Tuning a minibinder against NAD(P)H-dependent oxidoreductase subunit E

The surface this binder covered was made of a helix rich in methionines and acidic residues, a neighbouring strand and adjoining loops. It belonged to NAD(P)H-dependent oxidoreductase subunit E from Bacillota, and the sequence used may be just one domain of that protein.

Target sequence: MKIEICVGSSCTMMSAMNILDYFEDWAENMRERAEEAEVEIEEIEVIPIKCRRNCKGAYDASPVVYINGEIIENANNDKILEEIFKVYDFKGLM

The starting minibinder had 69 residues and faced the target with its first and third helices.

Starting sequence: SNEEAIIAFYKIRKKVLKEAKGMSIDEAVKKLIKEMEEAIDPKWDPERVKFYMNFMIKKLKRRVKKLKQ

In silico complex, binder last:
Amino acid sequence: MKIEICVGSSCTMMSAMNILDYFEDWAENMRERAEEAEVEIEEIEVIPIKCRRNCKGAYDASPVVYINGEIIENANNDKILEEIFKVYDFKGLM
Amino acid sequence: SNEEAIIAFYKIRKKVLKEAKGMSIDEAVKKLIKEMEEAIDPKWDPERVKFYMNFMIKKLKRRVKKLKQ
């Protein structure tokens, strides 16, 4: 699963950095749980990205996150987790 | 740009965290600072750069402390 976090909006940099840190920690915790449980999980990539023009000049759309290429506008941790819950196989770890 | 600084510093922090088991906290922090300073583009805003560097250092310290428990 690829979580891409746009860091391009000049007005929302703090929100994007906090989201980036939260999901980097979340991904590492999932890897640790998988190791302890001796289960294989799908790789989790958390990636800061430049603006992709989908939010170009759209201050009210930021922060923007993509999960497997699908856009989330006005992202926060709860919205992102909700989408992860729909698409990611937790293998019983959560 | 701010984007370039955040992306560059994040990549550096990930690299240092992978190596951190073989380092003290002080060694990991010094390495992170050195590599981030070497990556600074003079056209970036110095106040923003300072803020991003401090943000990266704080998270690194917390993560390395957990590894050393």

Every structure and binding outcome here was computed, and none was measured. Each candidate was made from, and compared with, the current lead, meaning the best design up to that point. All mutations were in the binder.

1. The first candidate had tryptophan in place of Glu4 and phenylalanine in place of Ile7, both in helix 1. Glu4 had formed a salt bridge with target Lys50, and Ile7 had rested on target Val7, Pro48 and Ile49. Benchmarked against the starting design, it ranked far lower for predicted binding and was dropped. No reliable bound arrangement emerged. Extra bulk or the lost charge pair could have been responsible.

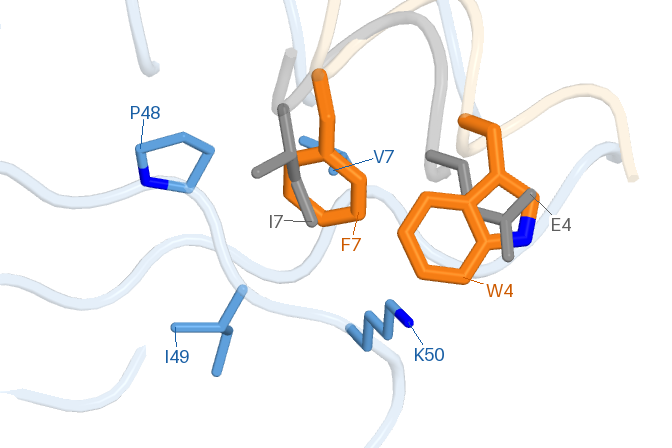
Tryptophan in place of Glu4 and phenylalanine in place of Ile7, with old side chains gray, new ones orange, and target Val7, Pro48, Ile49 and Lys50 blue. Only one of the repeated predictions is pictured each time, with dashes for its possible hydrogen bonds; the text goes by what most predictions agree on, which may be fewer bonds.

2. Next came leucine in place of Glu3, a helix 1 residue that had touched target Val7, Gly8 and Lys50 and hydrogen-bonded to the backbone of target Cys51. Once leucine was introduced, the design became a far weaker binder in the prediction, and the lead stood. The binder could not be placed with confidence. Possibly leucine kept the bulk of glutamate near these loops without a hydrogen bond to compensate.

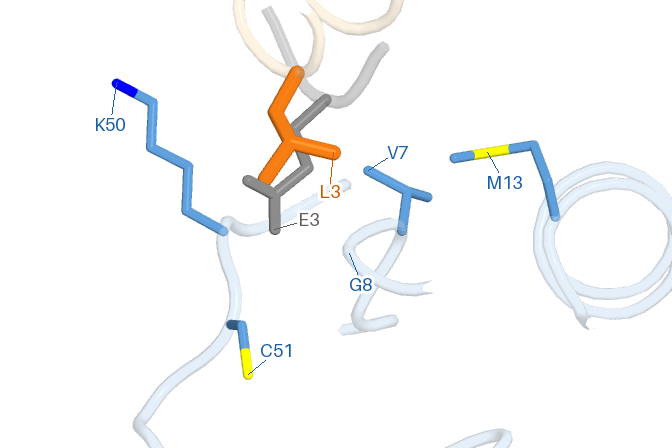
Leucine in place of Glu3, with target Val7, Gly8, Lys50 and Cys51.

3. This candidate combined lysine in place of Glu3 with leucine in place of Tyr10. Glu3 had sat against the target loops, while Tyr10, further along helix 1, had touched target Leu20, Glu24 and Pro48 and hydrogen-bonded to that glutamate. The modelled variant seemed to bind far less strongly than the current lead and was discarded. Again there was no trustworthy complex. Repulsion from target Lys50 and loss of the aromatic ring were both plausible causes.

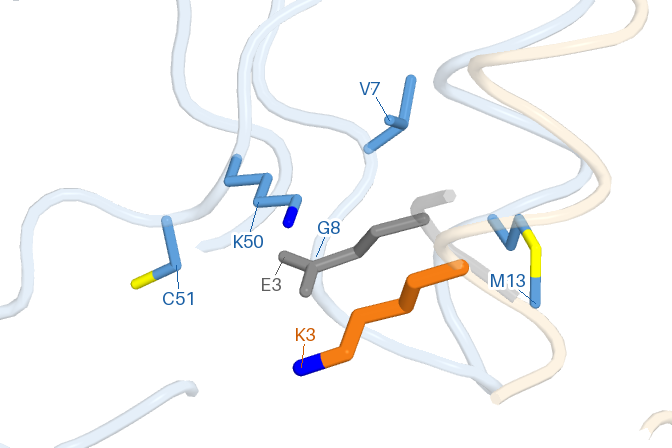
Lysine in place of Glu3, with target Val7, Gly8, Lys50 and Cys51.

4. Tryptophan went in place of Ile7 and arginine in place of Tyr10, whose contacts had both included target Pro48. The predicted bond with the target was about as strong as in the current lead, which stayed. Trp7 lay on target Ile47 and Pro48, and Arg10 paired with target Glu24 and hydrogen-bonded to the target Val46 backbone. The whole binder shifted, so that its Asn2 bonded to the target Val7 backbone and its Glu3 left target Val7, Gly8 and Cys51. Gains and losses may have cancelled.

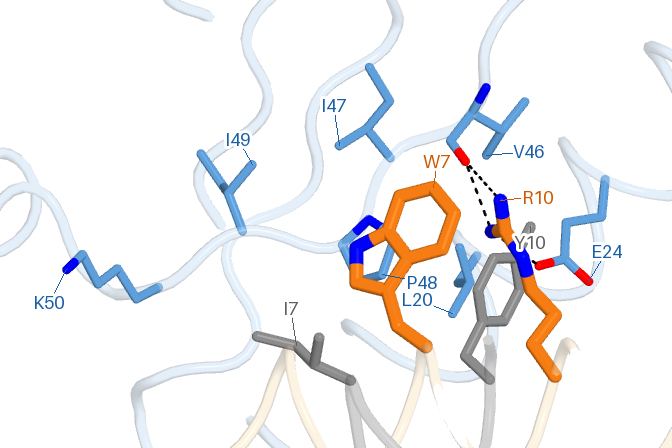
Tryptophan in place of Ile7 and arginine in place of Tyr10, with target Glu24, Val46, Ile47 and Pro48.

5. Alanine in place of Glu3 came with isoleucine in place of Tyr52. Glu3 had contacted the target loops, and Tyr52, in helix 3, had leaned on target Met17. Together the mutations made predicted binding far stronger, and both were carried forward. Ala3 touched only target Val7, and Ile52 met target Met13. Binder Glu4, Phe51 and Phe55 gained packing against target Lys50, Met13 and Met14, respectively. Smaller side chains may have let both helices settle better, though this candidate could not divide the credit.

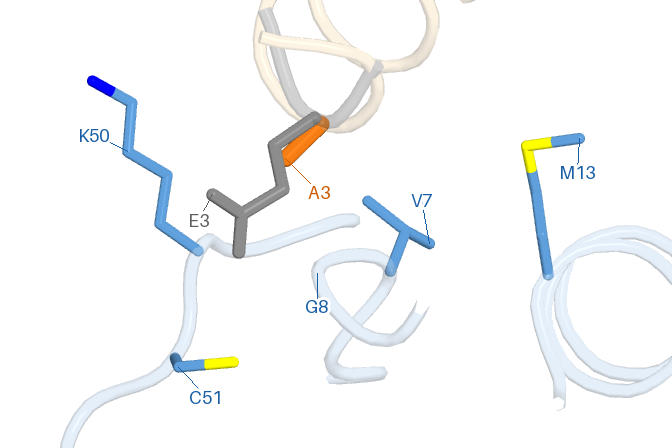
Alanine in place of Glu3, with target Val7, Gly8, Met13 and Lys50.

6. The next pair was aspartate in place of Ala3 and tyrosine in place of Ile52, residues that had touched target Val7 and Met13, respectively. Against the current lead, the variant ranked far lower for computed binding and was set aside. Asp3 reached target Val7 and Gly8, and Tyr52 stayed on target Met13. The binder's Phe51 lost target Met13, its Phe55 lost target Met14, and the salt bridge to target Asp21 passed from binder Arg13 to Lys59. Poorer packing on the methionines was a likely cost.

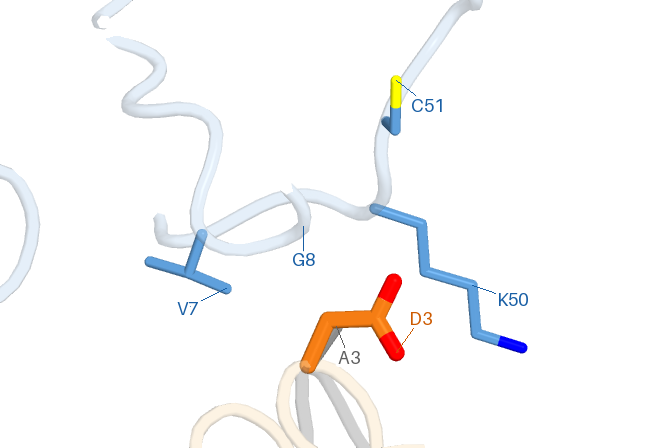
Aspartate in place of Ala3, with target Val7, Gly8, Lys50 and Cys51.

7. Near the end of helix 3, arginine went in place of Lys66, which had made no lasting contact with the target. With this mutation, the design became a tighter binder in the prediction and took the lead. Arg66 formed a salt bridge with target Asp25, binder Arg63 packed against the same aspartate, and binder Lys59 paired with target Asp21. Arginine's longer reach and broad charged group probably helped it engage this acidic stretch.

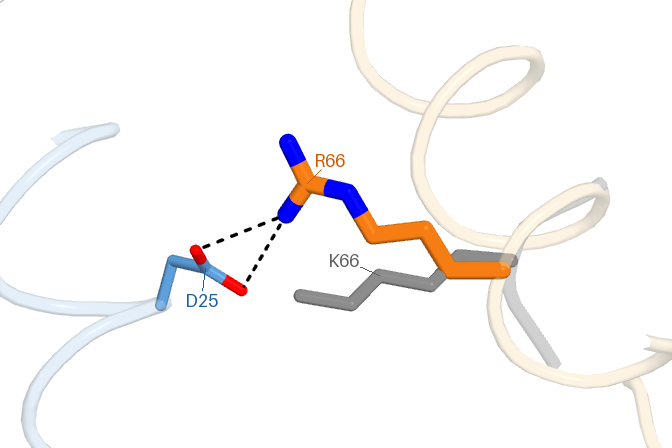
Arginine in place of Lys66, with target Asp25.

8. This candidate had arginine in place of Lys59 and isoleucine in place of Arg66, the salt-bridge partners of target Asp21 and Asp25, respectively. It seemed from the prediction to bind less strongly than the current lead and was not kept. Arg59 touched both aspartates but paired with Asp25, while Ile66 found no steady partner. Binder Arg63 gained a salt bridge with target Glu32, and binder Ile52 lost target Met17. The rearranged charge pairs apparently did not make up for the losses.

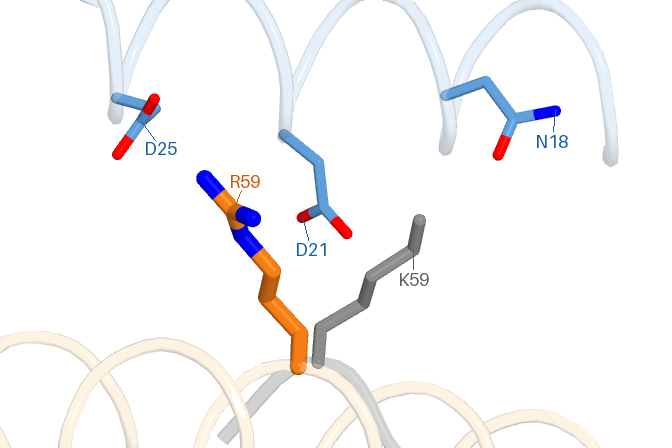
Arginine in place of Lys59, with target Asn18, Asp21 and Asp25.

9. Tyrosine went in place of both Ile6 and Phe55. Ile6, in helix 1, had touched target Val7, Met13 and Met17, and Phe55, in helix 3, had covered target Met14, Met17, Asn18 and Asp21. The computed bond with the target was far weaker than in the current lead, so neither was retained. Tyr6 added target Pro48, and Tyr55 hydrogen-bonded to target Asn18, Asp21 and the Met17 backbone but left Met14. Binder Phe51 and Ile52 lost some methionine packing, and binder Lys59 its salt bridge. Larger, more polar side chains may have disturbed a snug hydrophobic patch.

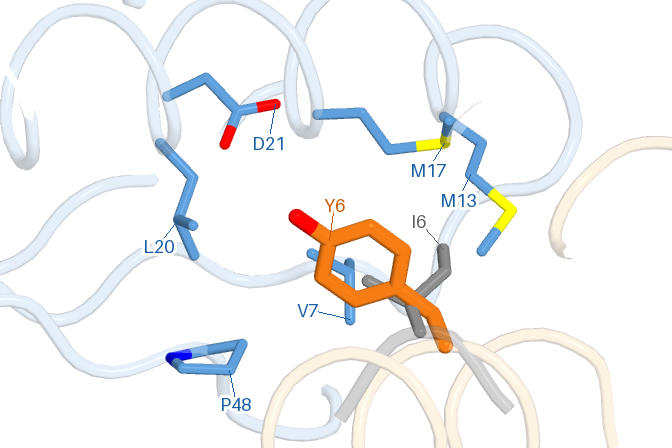
Tyrosine in place of Ile6, with target Val7, Met13, Met17 and Pro48.

10. Glutamate in place of Ala3, which had touched target Val7, restored the starting residue. This made predicted binding far weaker, and alanine stayed. Glu3 recovered its loop contacts and its hydrogen bond to the target Cys51 backbone, but binder Glu4 and Phe55 lost packing on target Lys50 and Asp21, respectively. The reversal showed that alanine mattered in its own right, perhaps because a longer side chain here hindered the fit elsewhere.

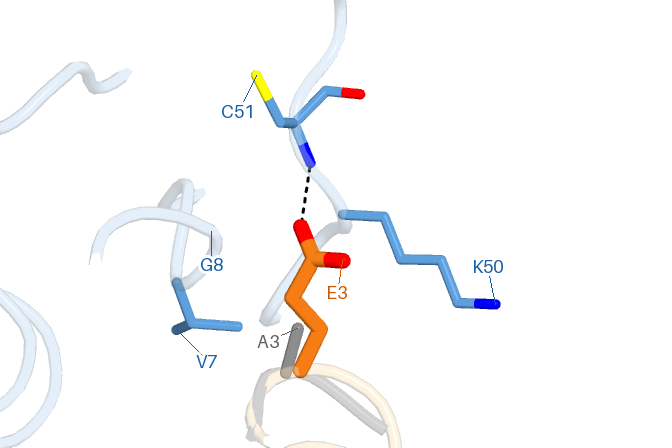
Glutamate in place of Ala3, with target Val7, Gly8, Lys50 and Cys51.

11. In helix 3, tyrosine went in place of Arg63, which had formed salt bridges with target Asp21 and Glu24, hydrogen-bonded to the Asp21 backbone and lain against target Glu24 and Asp25. Compared with the current lead, the variant ranked lower for predicted binding and was dropped. Tyr63 kept only the backbone bond, and binder Lys59 lost its salt bridge too. A neutral ring presumably suited this acidic cluster less well than a positive charge.

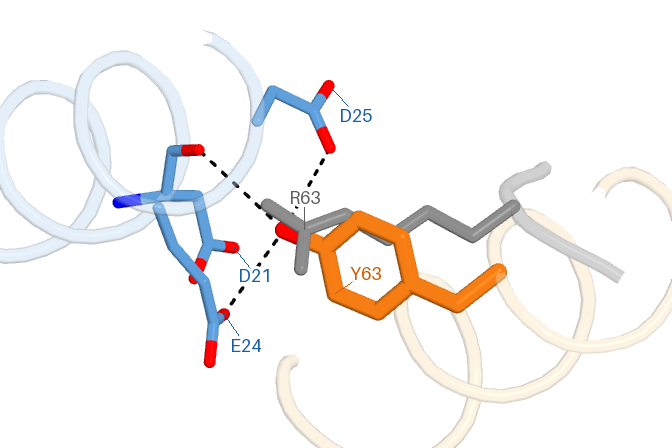
Tyrosine in place of Arg63, with target Asp21, Glu24 and Asp25.

12. At the start of helix 1, aspartate went in place of Asn2, which had rested on target Met13. Once it was introduced, the design became a weaker binder by computation, so asparagine remained. Asp2 still touched that methionine, and the contacts did not explain the result. A charge beside a nonpolar side chain was one possible cost.

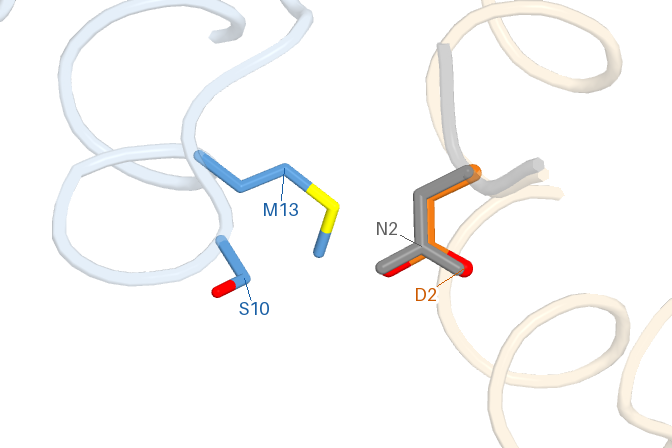
Aspartate in place of Asn2, with target Ser10 and Met13.

13. Glutamine went in place of both Glu4 and Tyr10. Glu4 had paired with target Lys50, and Tyr10 had lain on target Leu20, Glu24 and Pro48, hydrogen-bonding in this lead to the target Val46 backbone. The variant appeared in the model to bind far less strongly than the current lead and was discarded. Gln4 touched the lysine without a salt bridge, while Gln10 kept the same packing partners and hydrogen-bonded to target Glu24 instead. The lost charge, the lost ring or both may have mattered.

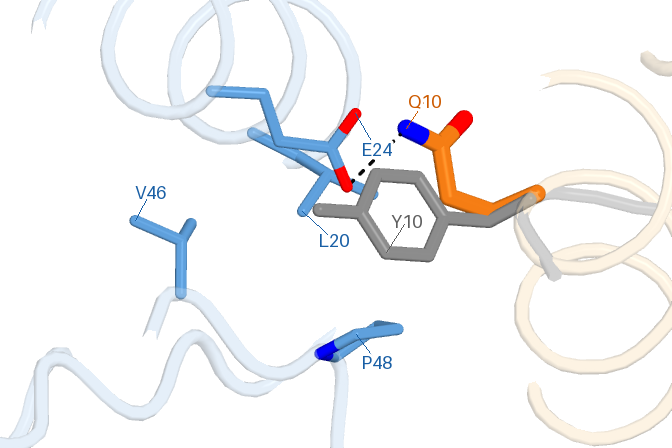
Glutamine in place of Tyr10, with target Leu20, Glu24, Val46 and Pro48.

14. Phenylalanine in place of Tyr10 removed the hydroxyl that had bonded to the target Val46 backbone. The predicted hold on the target was stronger than in the current lead, and the mutation was carried forward. Phe10 still lay against target Leu20, Glu24 and Pro48. The hydrogen bond may not have repaid the cost of taking a hydroxyl out of water at this partly hydrophobic site.

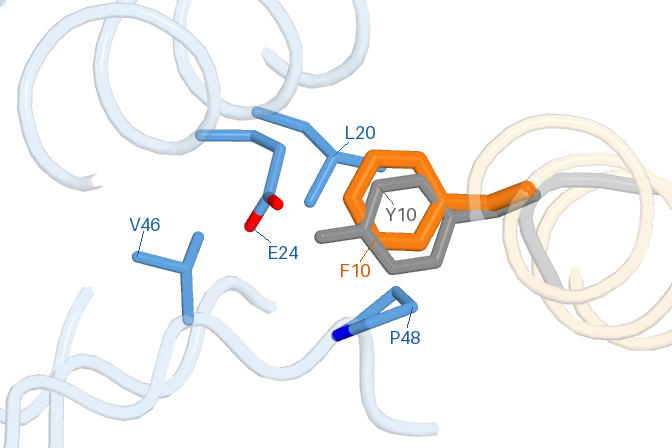
Phenylalanine in place of Tyr10, with target Leu20, Glu24, Val46 and Pro48.

15. Valine went in place of Ile6, which had touched target Val7, Met13 and Met17. This made predicted binding essentially no different, and the lead kept isoleucine. Val6 held on to target Val7 and Met17 but no longer reached Met13, suggesting that a slightly shorter branched side chain supplied most of the useful packing.

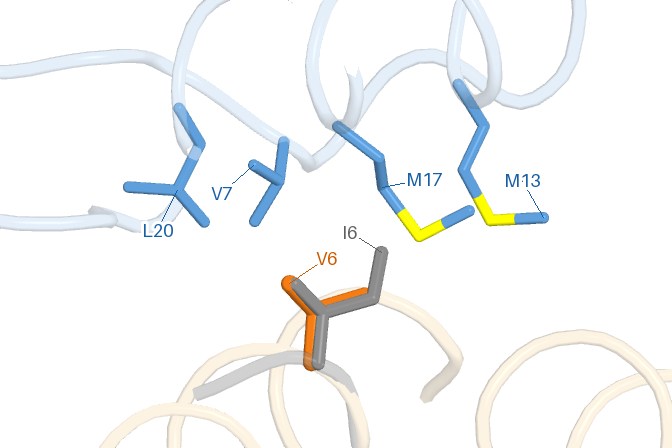
Valine in place of Ile6, with target Val7, Met13, Met17 and Leu20.

16. In helix 1, isoleucine went in place of Arg13, a salt-bridge partner of target Asp21. Benchmarked against the current lead, the variant ranked about equally for predicted binding and was not adopted. Ile13 had no regular target contact, and some helix 3 packing was lost. However, binder Arg62 picked up target Asp21, and binder Lys59 paired with target Glu24 and Asp25, so these basic residues may have compensated.

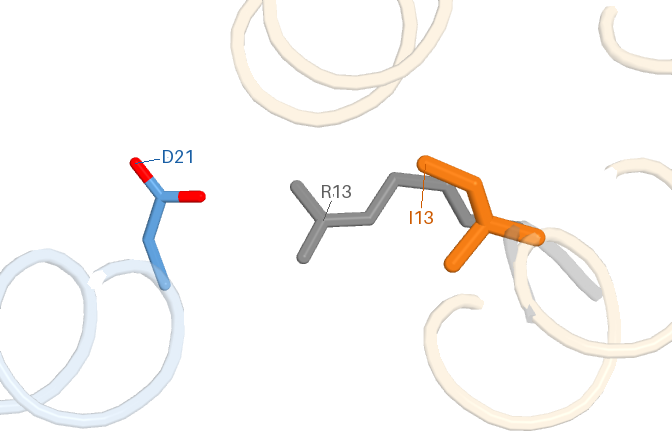
Isoleucine in place of binder Arg13, with target Asp21.

17. Glutamine went in place of Leu67, which had sat at the end of helix 3 without a steady target partner. The design became neither a tighter nor a weaker binder in the prediction, and leucine stayed. Gln67 did not engage the target either, which probably explained the indifference.

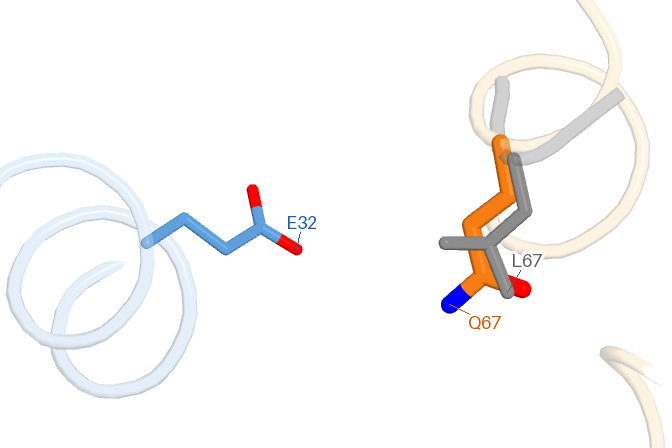
Glutamine in place of Leu67, with target Glu32.

18. Methionine went in place of Phe10, whose ring had spanned target Leu20, Glu24 and Pro48. The modelled variant seemed to bind far less strongly than the current lead and was dropped. Met10 touched target Leu20 and Glu24 but lost Pro48. A flexible chain apparently could not bridge the target's helix and strand as the flat ring had.

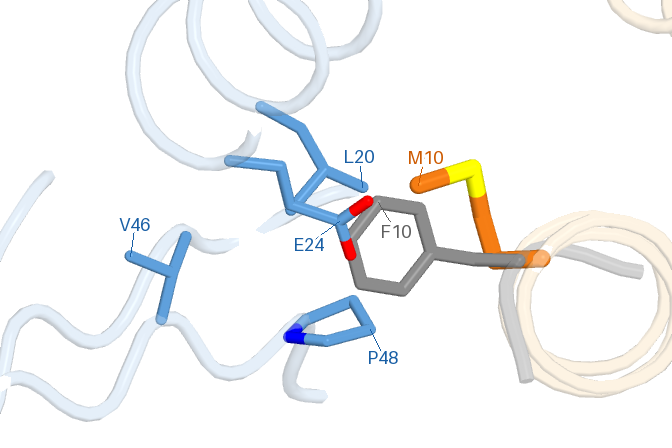
Methionine in place of Phe10, with target Leu20, Glu24, Val46 and Pro48.

The best design overall was candidate 14, with alanine in place of Glu3, phenylalanine in place of Tyr10, isoleucine in place of Tyr52 and arginine in place of Lys66. It ranked far above the start for predicted binding, and its interface was modelled with confidence.

Final sequence: SNAEAIIAFFKIRKKVLKEAKGMSIDEAVKKLIKEMEEAIDPKWDPERVKFIMNFMIKKLKRRVKRLKQ

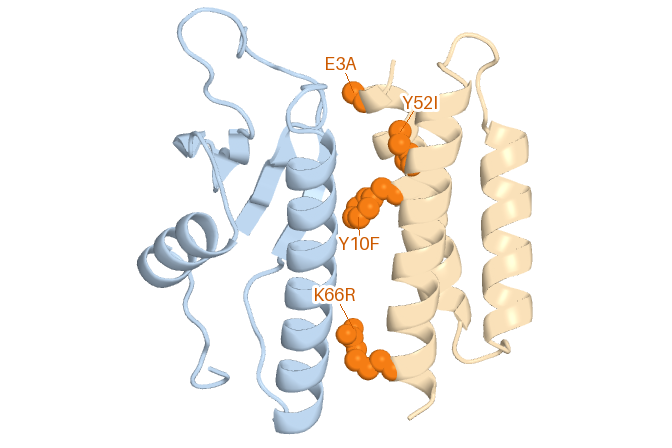
The whole final complex, with the target pale blue, the binder pale orange and side chains that differ from the start as orange spheres.

On binder helix 1, the predictions favored a small residue at position 3, where alanine did far better than glutamate despite touching less of the target. At position 10 they favored phenylalanine, spanning target Leu20 and Pro48, over tyrosine and especially methionine. Position 6 accepted isoleucine or valine. Binder Glu4 paired with target Lys50 and binder Ile7 lay on the target strand, though neither was mutated alone.

On helix 3, the favored design covered target Met13, Met14 and Met17 with the hydrophobic Phe51, Ile52 and Phe55, whose individual contributions were not isolated. Further along, the binder's positively charged Lys59, Arg63 and Arg66 faced target Asp21, Glu24 and Asp25, and single mutations supported arginine at both 63 and 66. Binder positions 13 and 67 tolerated the replacements tried.

The predictions argued against bulky or charged side chains at binder position 3, aspartate at 2, tyrosines at 6 and 55 together, and removing the helix 3 arginines that faced the acidic patch. Overall they favored close nonpolar packing flanked by complementary charges, even at the expense of a hydrogen bond.